# Side-chain replacements in a minibinder against a DUF6593 protein

The target is a DUF6593 domain-containing protein from the fungal order Agaricales, and the sequence used here may be a single domain of it. The site of interest consists of several β-strands and their neighbouring loops.

Target sequence: MTTAPSTTYDLFFTGRDDPRACIVIGEDIKPVYFSFETRERNQLMSPSIKTTVYRNGSEQLCATLDWSPGNHLGSVTVVGTNRHLPMSHFVMPGSSPNARAFVSTADGKRYEWRRLRETPTSYDLYSAANIRIAVFRRYAQATVVGPSHGLFQYTFINDPLLVDALLALCINRWIDLHGL

The binder is a helical miniprotein of 93 residues, with this starting sequence: GLEKYQDLIERIAQVTDGKELEALAKELVRELVRDYKDEGELREIAKEIGKEVVKHRPKSKFMKKNPPDVQAKLVADLLLGLALEYKEEEAAR

The two are predicted to dock like this:
């Protein structure tokens, strides 16, 4: 039995151009939507910043990202799992200086986002078998789904893996944007 | 209220092109930053405008595919993002 070509699914990053505060929308072939919402909570001398990730608008909480003061890395909680861990353990060193890996709760397998050298705002997602299974590309264009500032294309159907990949992408982008 | 923005709100609901949407949003933003100076105020008015746009039943296929709360959030986030960008450009001058 040979493997048939995989279907490609598109996610459009829209709303605010902010990895921690954006809307991510899929097309009709796989209609999903996620929102990343970030709020600052001022608690005396130790303000905290929290990103909440929802699926299907505000109906399904997927994850929370609790950032350390000064927008430094903190912790991540993946709802519906036993995963609550430092972001630096969720996103680990990868196979090269421009790659960072994560282990997905979907299958316990290792994946990595690889940052493109010539376009350092772009990333490719690779499986443990070294197969490219998703890409993230920046643009500022009107698209079939309206204004969009990022395109995420992927070839897998596993929704828990998609959540893990989106969380890892958010953390990777934040690290790279702020030289952390 | 929103009475002074109703014409632009209605036009935003009727647009089906992303470039036209951005142009109308920028026009509305110029009015908003004159009327509201604080980021918190801009965030709240952007949310209210997003809800109002949805009441006018957006024509865009993209908008109509989404639940109303997502539609409102998309508009609110577009307006807030443009407003904050506009304020930064004015401050740099």
């Amino acid at each position: 039995m040979t493997t048939a070509p995989s279907t490609t699914y598109d996610l459009f990053f829209t709303g605010r151009d902010d990895p921690r505060a954006c809307i991510v929308i899929g097309e009709d072939i796989k209609p999903v939507y996620f929102s990343f919402e970030t709020r600052e909570r001022n608690q005396l001398m130790s303000p905290s910043i929290k990103t909440t990730v929802y699926r299907n608008g505000s109906e399904q909480l997927c994850a929370t990202l609790d950032w350390s003061p000064g927008n430094h890395l903190g912790s991540v909680t993946v709802v519906g799992t036993n995963r609550h861990l430092p972001m630096s353990h969720f996103v680990m060193p990868g196979s090269s200086p421009n790659a960072r890996a994560f282990v997905s709760t979907a299958d316990g397998k290792r994946y990595e986002w690889r940052r493109l050298r010539e376009t350092p705002t772009s990333y490719d997602l690779y499986s443990a078998a070294n197969i490219r299974i998703a890409v993230f590309r920046r643009y500022a264009q009107a698209t079939v789904v309206g204004p969009s500032h990022g395109l995420f294309q992927y070839t897998f159907i596993n929704d828990p893996l998609l959540v893990d990949a989106l969380l890892a992408l958010c953390i990777n982008r934040w690290i790279d944007l702020h030289g952390l | 209220g929103l009475e002074k923005y109703q014409d632009l709100i209605e036009r935003i609901a009727q647009v089906t092109d992303g470039k036209e949407l951005e142009a109308l949003a920028k026009e509305l933003v110029r009015e908003l930053v004159r009327d509201y100076k604080d980021e918190g105020e801009l965030r709240e008015i952007a949310k209210e405008i997003g809800k109002e746009v949805v009441k006018h039943r957006p024509k865009s296929k993209f908008m109509k595919k989404n639940p109303p709360d997502v539609q409102a959030k998309l508009v609110a986030d577009l307006l807030l993002g443009l407003a904050l960008e506009y304020k930064e450009e004015e401050a740099a001058r």

All structures and outcomes described here are predictions, and none rests on a binding measurement. Each mutant is made from the current lead, meaning the best design so far, and is compared with it. The starting design holds that role first, although it has no reliably predicted position on the target.

## Leu84Val

Leu84Val, in binder helix 5, is predicted to be deleterious. Valine is shorter than leucine and branches at its β-carbon, which generally suits a helix less well. Neither design is placed on the target with confidence, however, so contacts cannot explain the result. Leu84 stays.

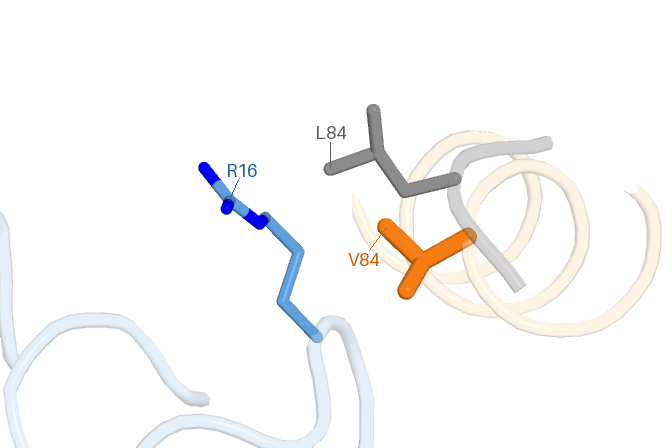
Leu84Val near target Arg16, with the old binder overlaid on the new pose, the old side chain in gray, the new one in orange and the target in blue. Each close-up shows one of several predicted models, with close polar atoms joined by dashes; a bond that most other predictions lack is treated as absent in the text.

## Lys73Val

The prediction for Lys73Val, also in helix 5, is deleterious. A long, flexible, positively charged side chain gives way to a short hydrophobic one. With the binding geometry uncertain before and after, the cost cannot be traced to any target residue, and the replacement is dropped.

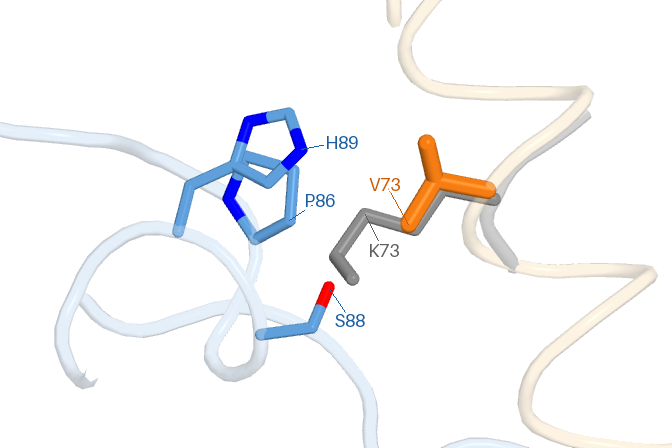
Lys73Val with target Pro86, Ser88 and His89, the old binder superimposed on the new pose.

## Lys47Gln + Lys65Tyr

Together, Lys47Gln + Lys65Tyr are predicted to be deleterious. The binder gives up positive charge in helices 3 and 4, receiving a neutral amide and an aromatic ring. There is no dependable interface to inspect, and either replacement could be responsible. Both lysines are retained.

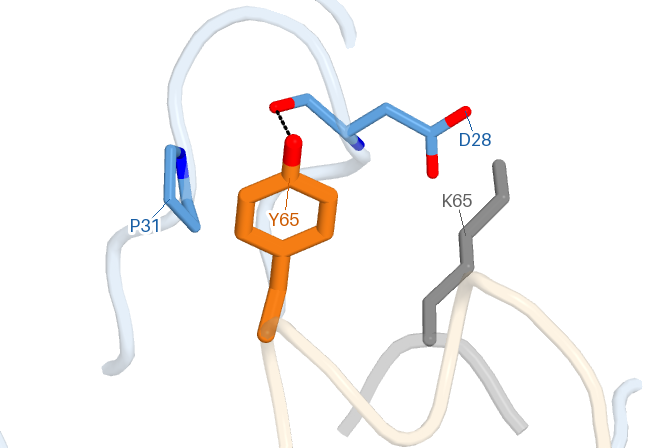
Lys65Tyr beside target Asp28 and Pro31, with the old binder laid over the new pose.

## Phe62Tyr

Phe62Tyr is expected to be deleterious. This replacement in binder helix 4 keeps the ring and adds a hydroxyl, a group that is costly to bury without a hydrogen-bond partner. The docking is too uncertain to say whether that happens here. Phe62 remains.

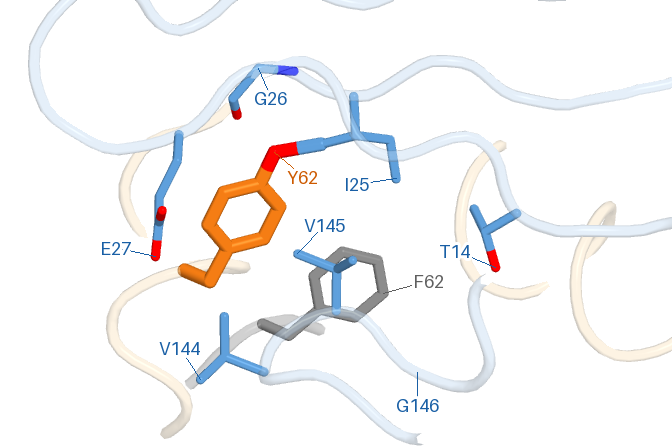
Phe62Tyr among target residues including Ile25, Glu27, Val144 and Val145.

## Lys19Arg

In binder helix 2, Lys19Arg is predicted to be deleterious. Arginine preserves the positive charge but spreads it over a larger, flat group. Neither version settles into a credible complex, so the difference goes unexplained and the current lead is unchanged.

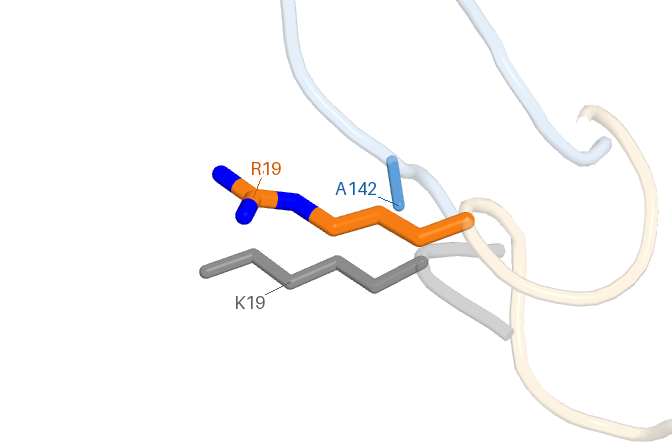
Lys19Arg shown with target Ala142.

## Lys73Ala

A deleterious effect is predicted for Lys73Ala. Alanine is very comfortable in a helix, so the poor helix propensity of valine is unlikely to be the whole story at binder position 73. Both replacements remove charge and reach, but no trustworthy contacts show whether either matters. Lysine is kept.

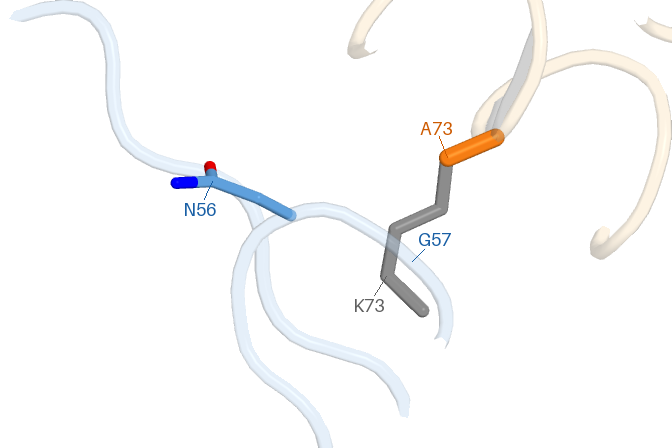
Lys73Ala near target Asn56 and Gly57, with the old binder overlaid on the new pose.

## Phe62Trp

Phe62Trp is computed to be deleterious and is set aside. Like tyrosine, tryptophan enlarges this helix 4 side chain and adds a hydrogen-bond donor. The position may prefer a smaller, wholly nonpolar ring, although the binder's placement remains too doubtful to support that idea with contacts.

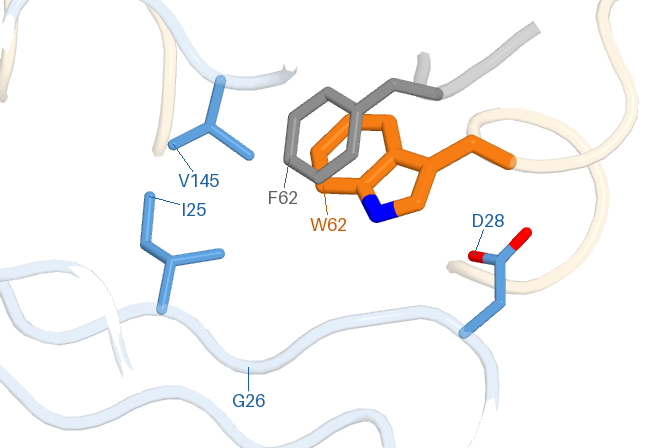
Phe62Trp with target Ile25, Gly26, Asp28 and Val145, the old binder superimposed on the new pose.

## Lys73Ile

For Lys73Ile, the predicted effect is deleterious. Isoleucine offers more hydrophobic surface than valine or alanine, yet it too ranks below lysine and leaves the binding mode unresolved. The shared result suggests that the charge or length of binder Lys73 is useful, and the current lead keeps it.

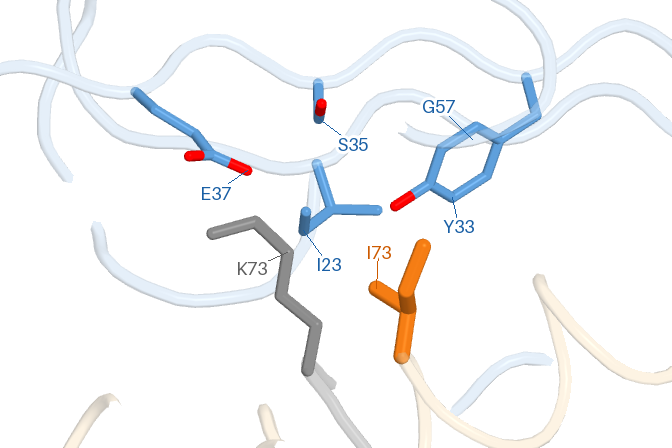
Lys73Ile alongside target Ile23, Tyr33, Ser35, Glu37 and Gly57.

## Leu84Ser

Leu84Ser is predicted to be deleterious. Polar serine and nonpolar valine are both smaller than leucine and less inclined to form a helix, so lost bulk or a less stable helix 5 could account for both results. No reliable complex is available to decide between them. Leu84 stays in place.

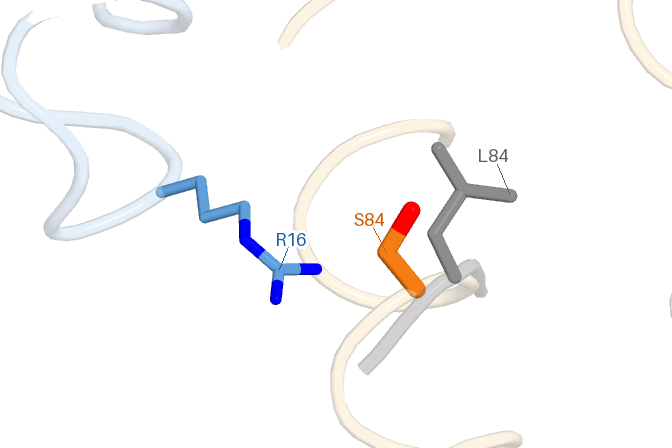
Leu84Ser next to target Arg16, with the old binder laid over the new pose.

## Ala46Val

Ala46Val, in binder helix 3, comes out as deleterious in the prediction. The added branching might crowd the binder's own fold, but that is conjecture, as neither design has a well-defined interface. The starting design is still the current lead.

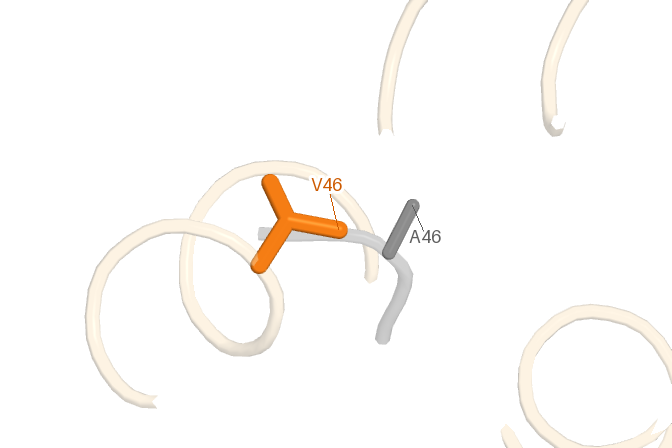
Ala46Val in the binder, with no target residue near enough to be drawn.

## Leu74Phe

Leu74Phe is predicted to be beneficial. With leucine at this helix 5 position, the binder has no dependable placement. With phenylalanine it docks, and the ring rests against target Ile23, Ile25 and Tyr33.

These strand residues form a hydrophobic patch. A broad, rigid ring plausibly covers it more fully than leucine can, shielding it from water and giving the binder an anchor. This mutant becomes the current lead.

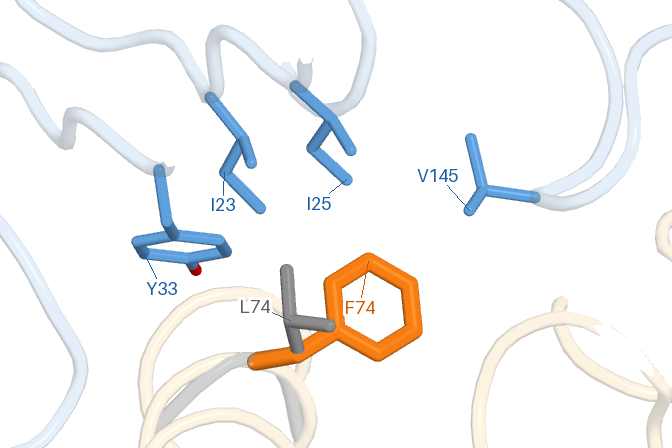
Leu74Phe with target Ile23, Ile25, Tyr33 and Val145, the old binder overlaid on the new pose.

## Gly18Pro + Leu78Gln

The pair Gly18Pro + Leu78Gln is expected to be beneficial. In binder helix 2, Gly18 only grazes target Gly146 and Pro147, and Pro18 makes similarly faint contact with Thr143 and Gly146. In helix 5, Leu78 scarcely reaches target Ile23, whereas Gln78 packs against it.

Glutamine can lay its methylene groups on a hydrophobic neighbour while keeping its amide free for polar partners, which may suit the edge of the patch. Proline restricts a backbone that glycine leaves flexible. Either effect could contribute, and this mutant does not separate them. Both replacements are carried forward.

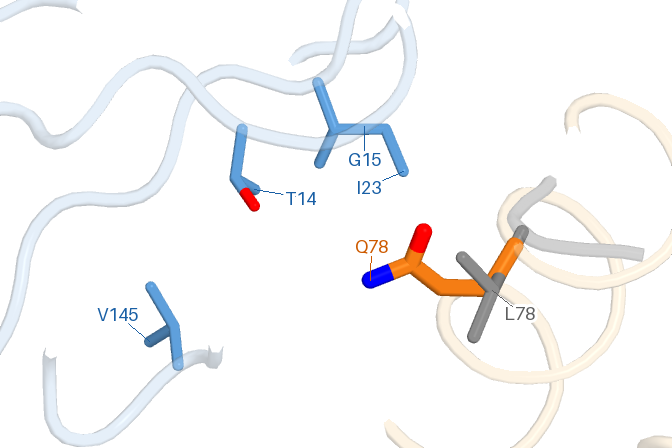
Leu78Gln among target Thr14, Gly15, Ile23 and Val145.

## Ala25Gln

The predicted effect of Ala25Gln is beneficial. Ala25, in binder helix 2, has no consistent contact with the target, and the longer glutamine just brushes target Gly146 and Pro147. The binder as a whole also shifts. Its Pro18 now sits against target Ala142 and Thr143, and its Leu21 against Gly146.

In exchange, binder Arg43 loses a salt bridge to target Glu37 and its packing with Arg39, while binder Lys47 loses a salt bridge to target Glu59. The benefit may therefore come from seating helix 2 against the target loop more than from glutamine's own contacts. Exposed salt bridges compete with water and can be worth less than close packing. Gln25 joins the current lead.

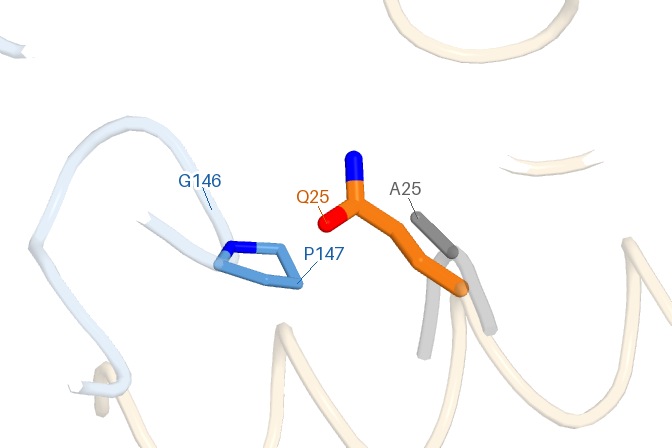
Ala25Gln near target Gly146 and Pro147, with the old binder superimposed on the new pose.

## Leu82Glu

Leu82Glu is predicted to be strongly deleterious. From helix 5, binder Leu82 lies against target Gly15 and Pro147, spanning two loops, while glutamate keeps only the Pro147 contact. Binder Gln78 also loses its packing with target Thr14, although binder Phe62 gains contact with target Val144.

Neither glycine nor proline offers a positive charge to balance a carboxylate. The likely problem is that glutamate sheds some of its water without compensation, in a spot that leucine fills readily. The current lead retains Leu82.

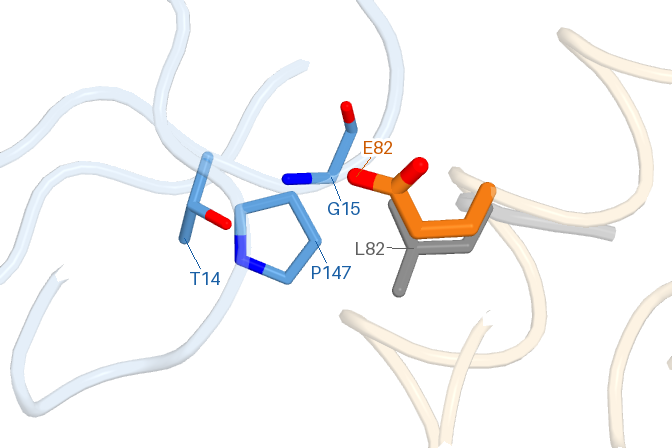
Leu82Glu beside target Thr14, Gly15 and Pro147.

## Pro18Ala

Pro18Ala is predicted to be neutral. Binder Pro18 packs against target Ala142, Thr143 and Val144, and alanine holds on to Ala142 and Thr143. Elsewhere, binder Phe74 picks up target Thr14 as binder Val70 loses target Asn56.

In this setting, neither the proline ring nor its reach to Val144 appears essential. With no clear advantage for alanine, Pro18 stays.

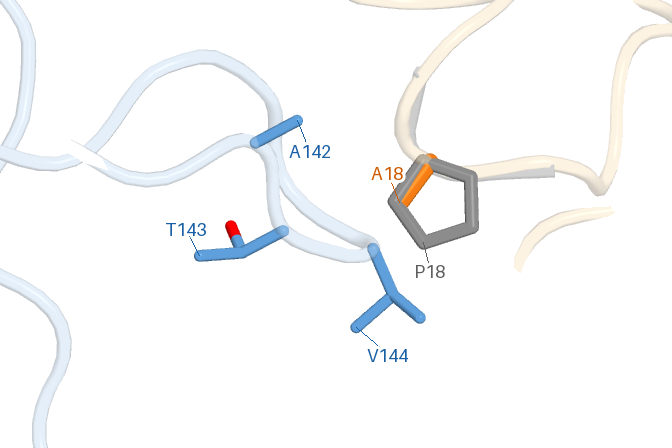
Pro18Ala with target Ala142, Thr143 and Val144.

## Asn66Phe

A beneficial effect is predicted for Asn66Phe. Asn66, in the binder loop between helices 4 and 5, makes no lasting contact with the target. Phenylalanine at the same position nestles against target Ile25, Pro31, Val32 and Tyr33.

Binder Phe74 already touches target Ile25 and Tyr33, so the new ring extends an existing hydrophobic cluster. The gain probably comes from burying more of that surface without giving up any contact made by asparagine. This mutant takes over as the current lead.

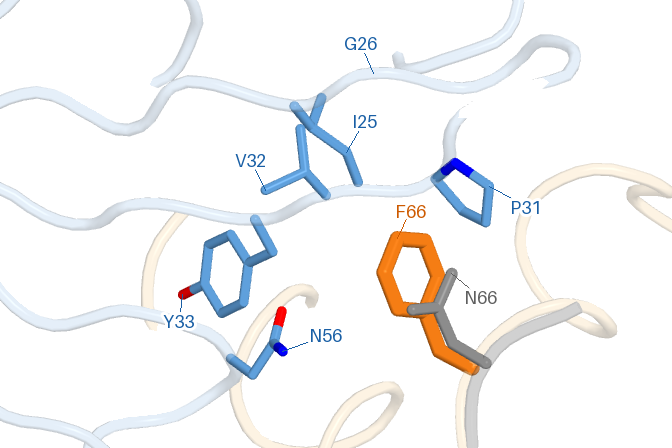
Asn66Phe among target residues including Ile25, Pro31, Val32 and Tyr33.

## Pro18Tyr + Glu85Lys

In combination, Pro18Tyr + Glu85Lys are predicted to be deleterious. Tyr18 meets the same target residues as proline, Ala142, Thr143 and Val144, so its bulk brings no new partner. In helix 5, binder Glu85 packs against target Asp17 and hydrogen-bonds to its backbone, despite their like charges. Lys85 keeps the packing and removes the repulsion, but loses the hydrogen bond and forms no salt bridge in its place.

Elsewhere, binder Lys65 gains a salt bridge to target Asp28, binder Gly81 gains a backbone-to-backbone hydrogen bond with target Arg16, and binder Val70 loses contact with target Tyr33. The lost interactions may outweigh the new ones, or tyrosine may fit poorly, so neither replacement can be blamed alone. Neither is kept.

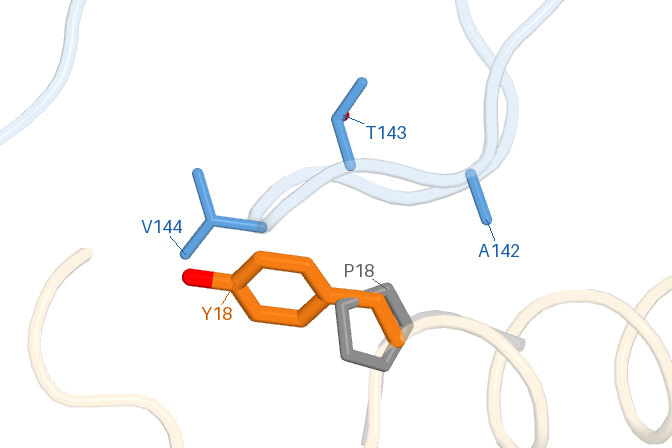
Pro18Tyr alongside target Ala142, Thr143 and Val144.

## Gly18Pro + Ala25Gln + Asn66Phe + Leu74Phe + Leu78Gln

The best design overall carries these five replacements. It ranks far above the starting design, and its interface is predicted with confidence.

Final sequence: GLEKYQDLIERIAQVTDPKELEALQKELVRELVRDYKDEGELREIAKEIGKEVVKHRPKSKFMKKFPPDVQAKFVADQLLGLALEYKEEEAAR

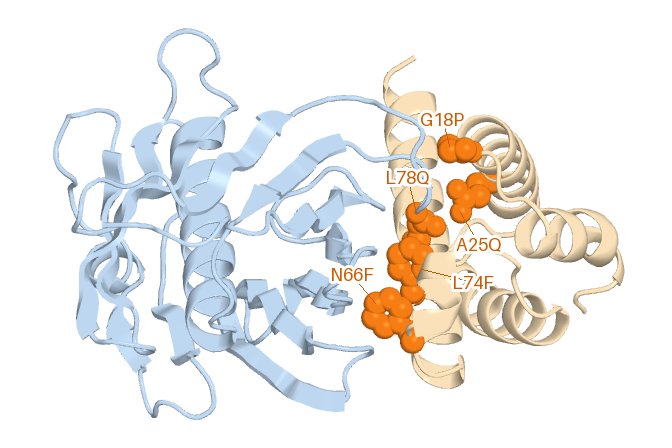
The whole final complex, with the target in pale blue, the binder in pale orange and the side chains that differ from the start as orange spheres.

## What this target wants from a binder

The predictions favor aromatic cover for the hydrophobic patch around target Ile23, Ile25, Pro31, Val32 and Tyr33. Binder Phe74 and Phe66 supply it, and each is beneficial as a single replacement. Binder Val70 adds contact with Tyr33, while Phe62 links target Ile25 to the loop residues Val144 and Val145.

Along the target loop from Ala142 to Pro147, the modelled interface relies on close packing by binder Pro18, Leu21 and Glu22. Alanine serves about as well at position 18, and glutamine is preferred to alanine at position 25, probably through its effect on how the binder sits. Position 82 appears to need a nonpolar side chain such as leucine against target Gly15 and Pro147.

Polar contacts surround this core. In the final model, binder Gln78 hydrogen-bonds to target Thr14 and the Val145 backbone, and binder Asp77 to target Tyr33. Binder Lys65 and Glu85 bond to the backbones of target Asp28 and Asp17, respectively. Salt bridges join binder Lys73 to target Glu37 and binder Glu88 to target Arg16, against which binder Leu84 also packs. Some like charges remain close, including binder Arg43 with target Arg39 and binder Asp69 with target Glu59, but no mutant isolates the effect of relieving them.

Above all, the predictions argue against a carboxylate at binder position 82. More tentatively, since those comparisons lack a reliable complex, they disfavor nonpolar replacements for Lys73, smaller side chains at Leu84 and larger, more polar rings at Phe62. They favor a binder that lays phenylalanines on the hydrophobic strands, fits closely against the adjoining loops and places polar groups where they have partners.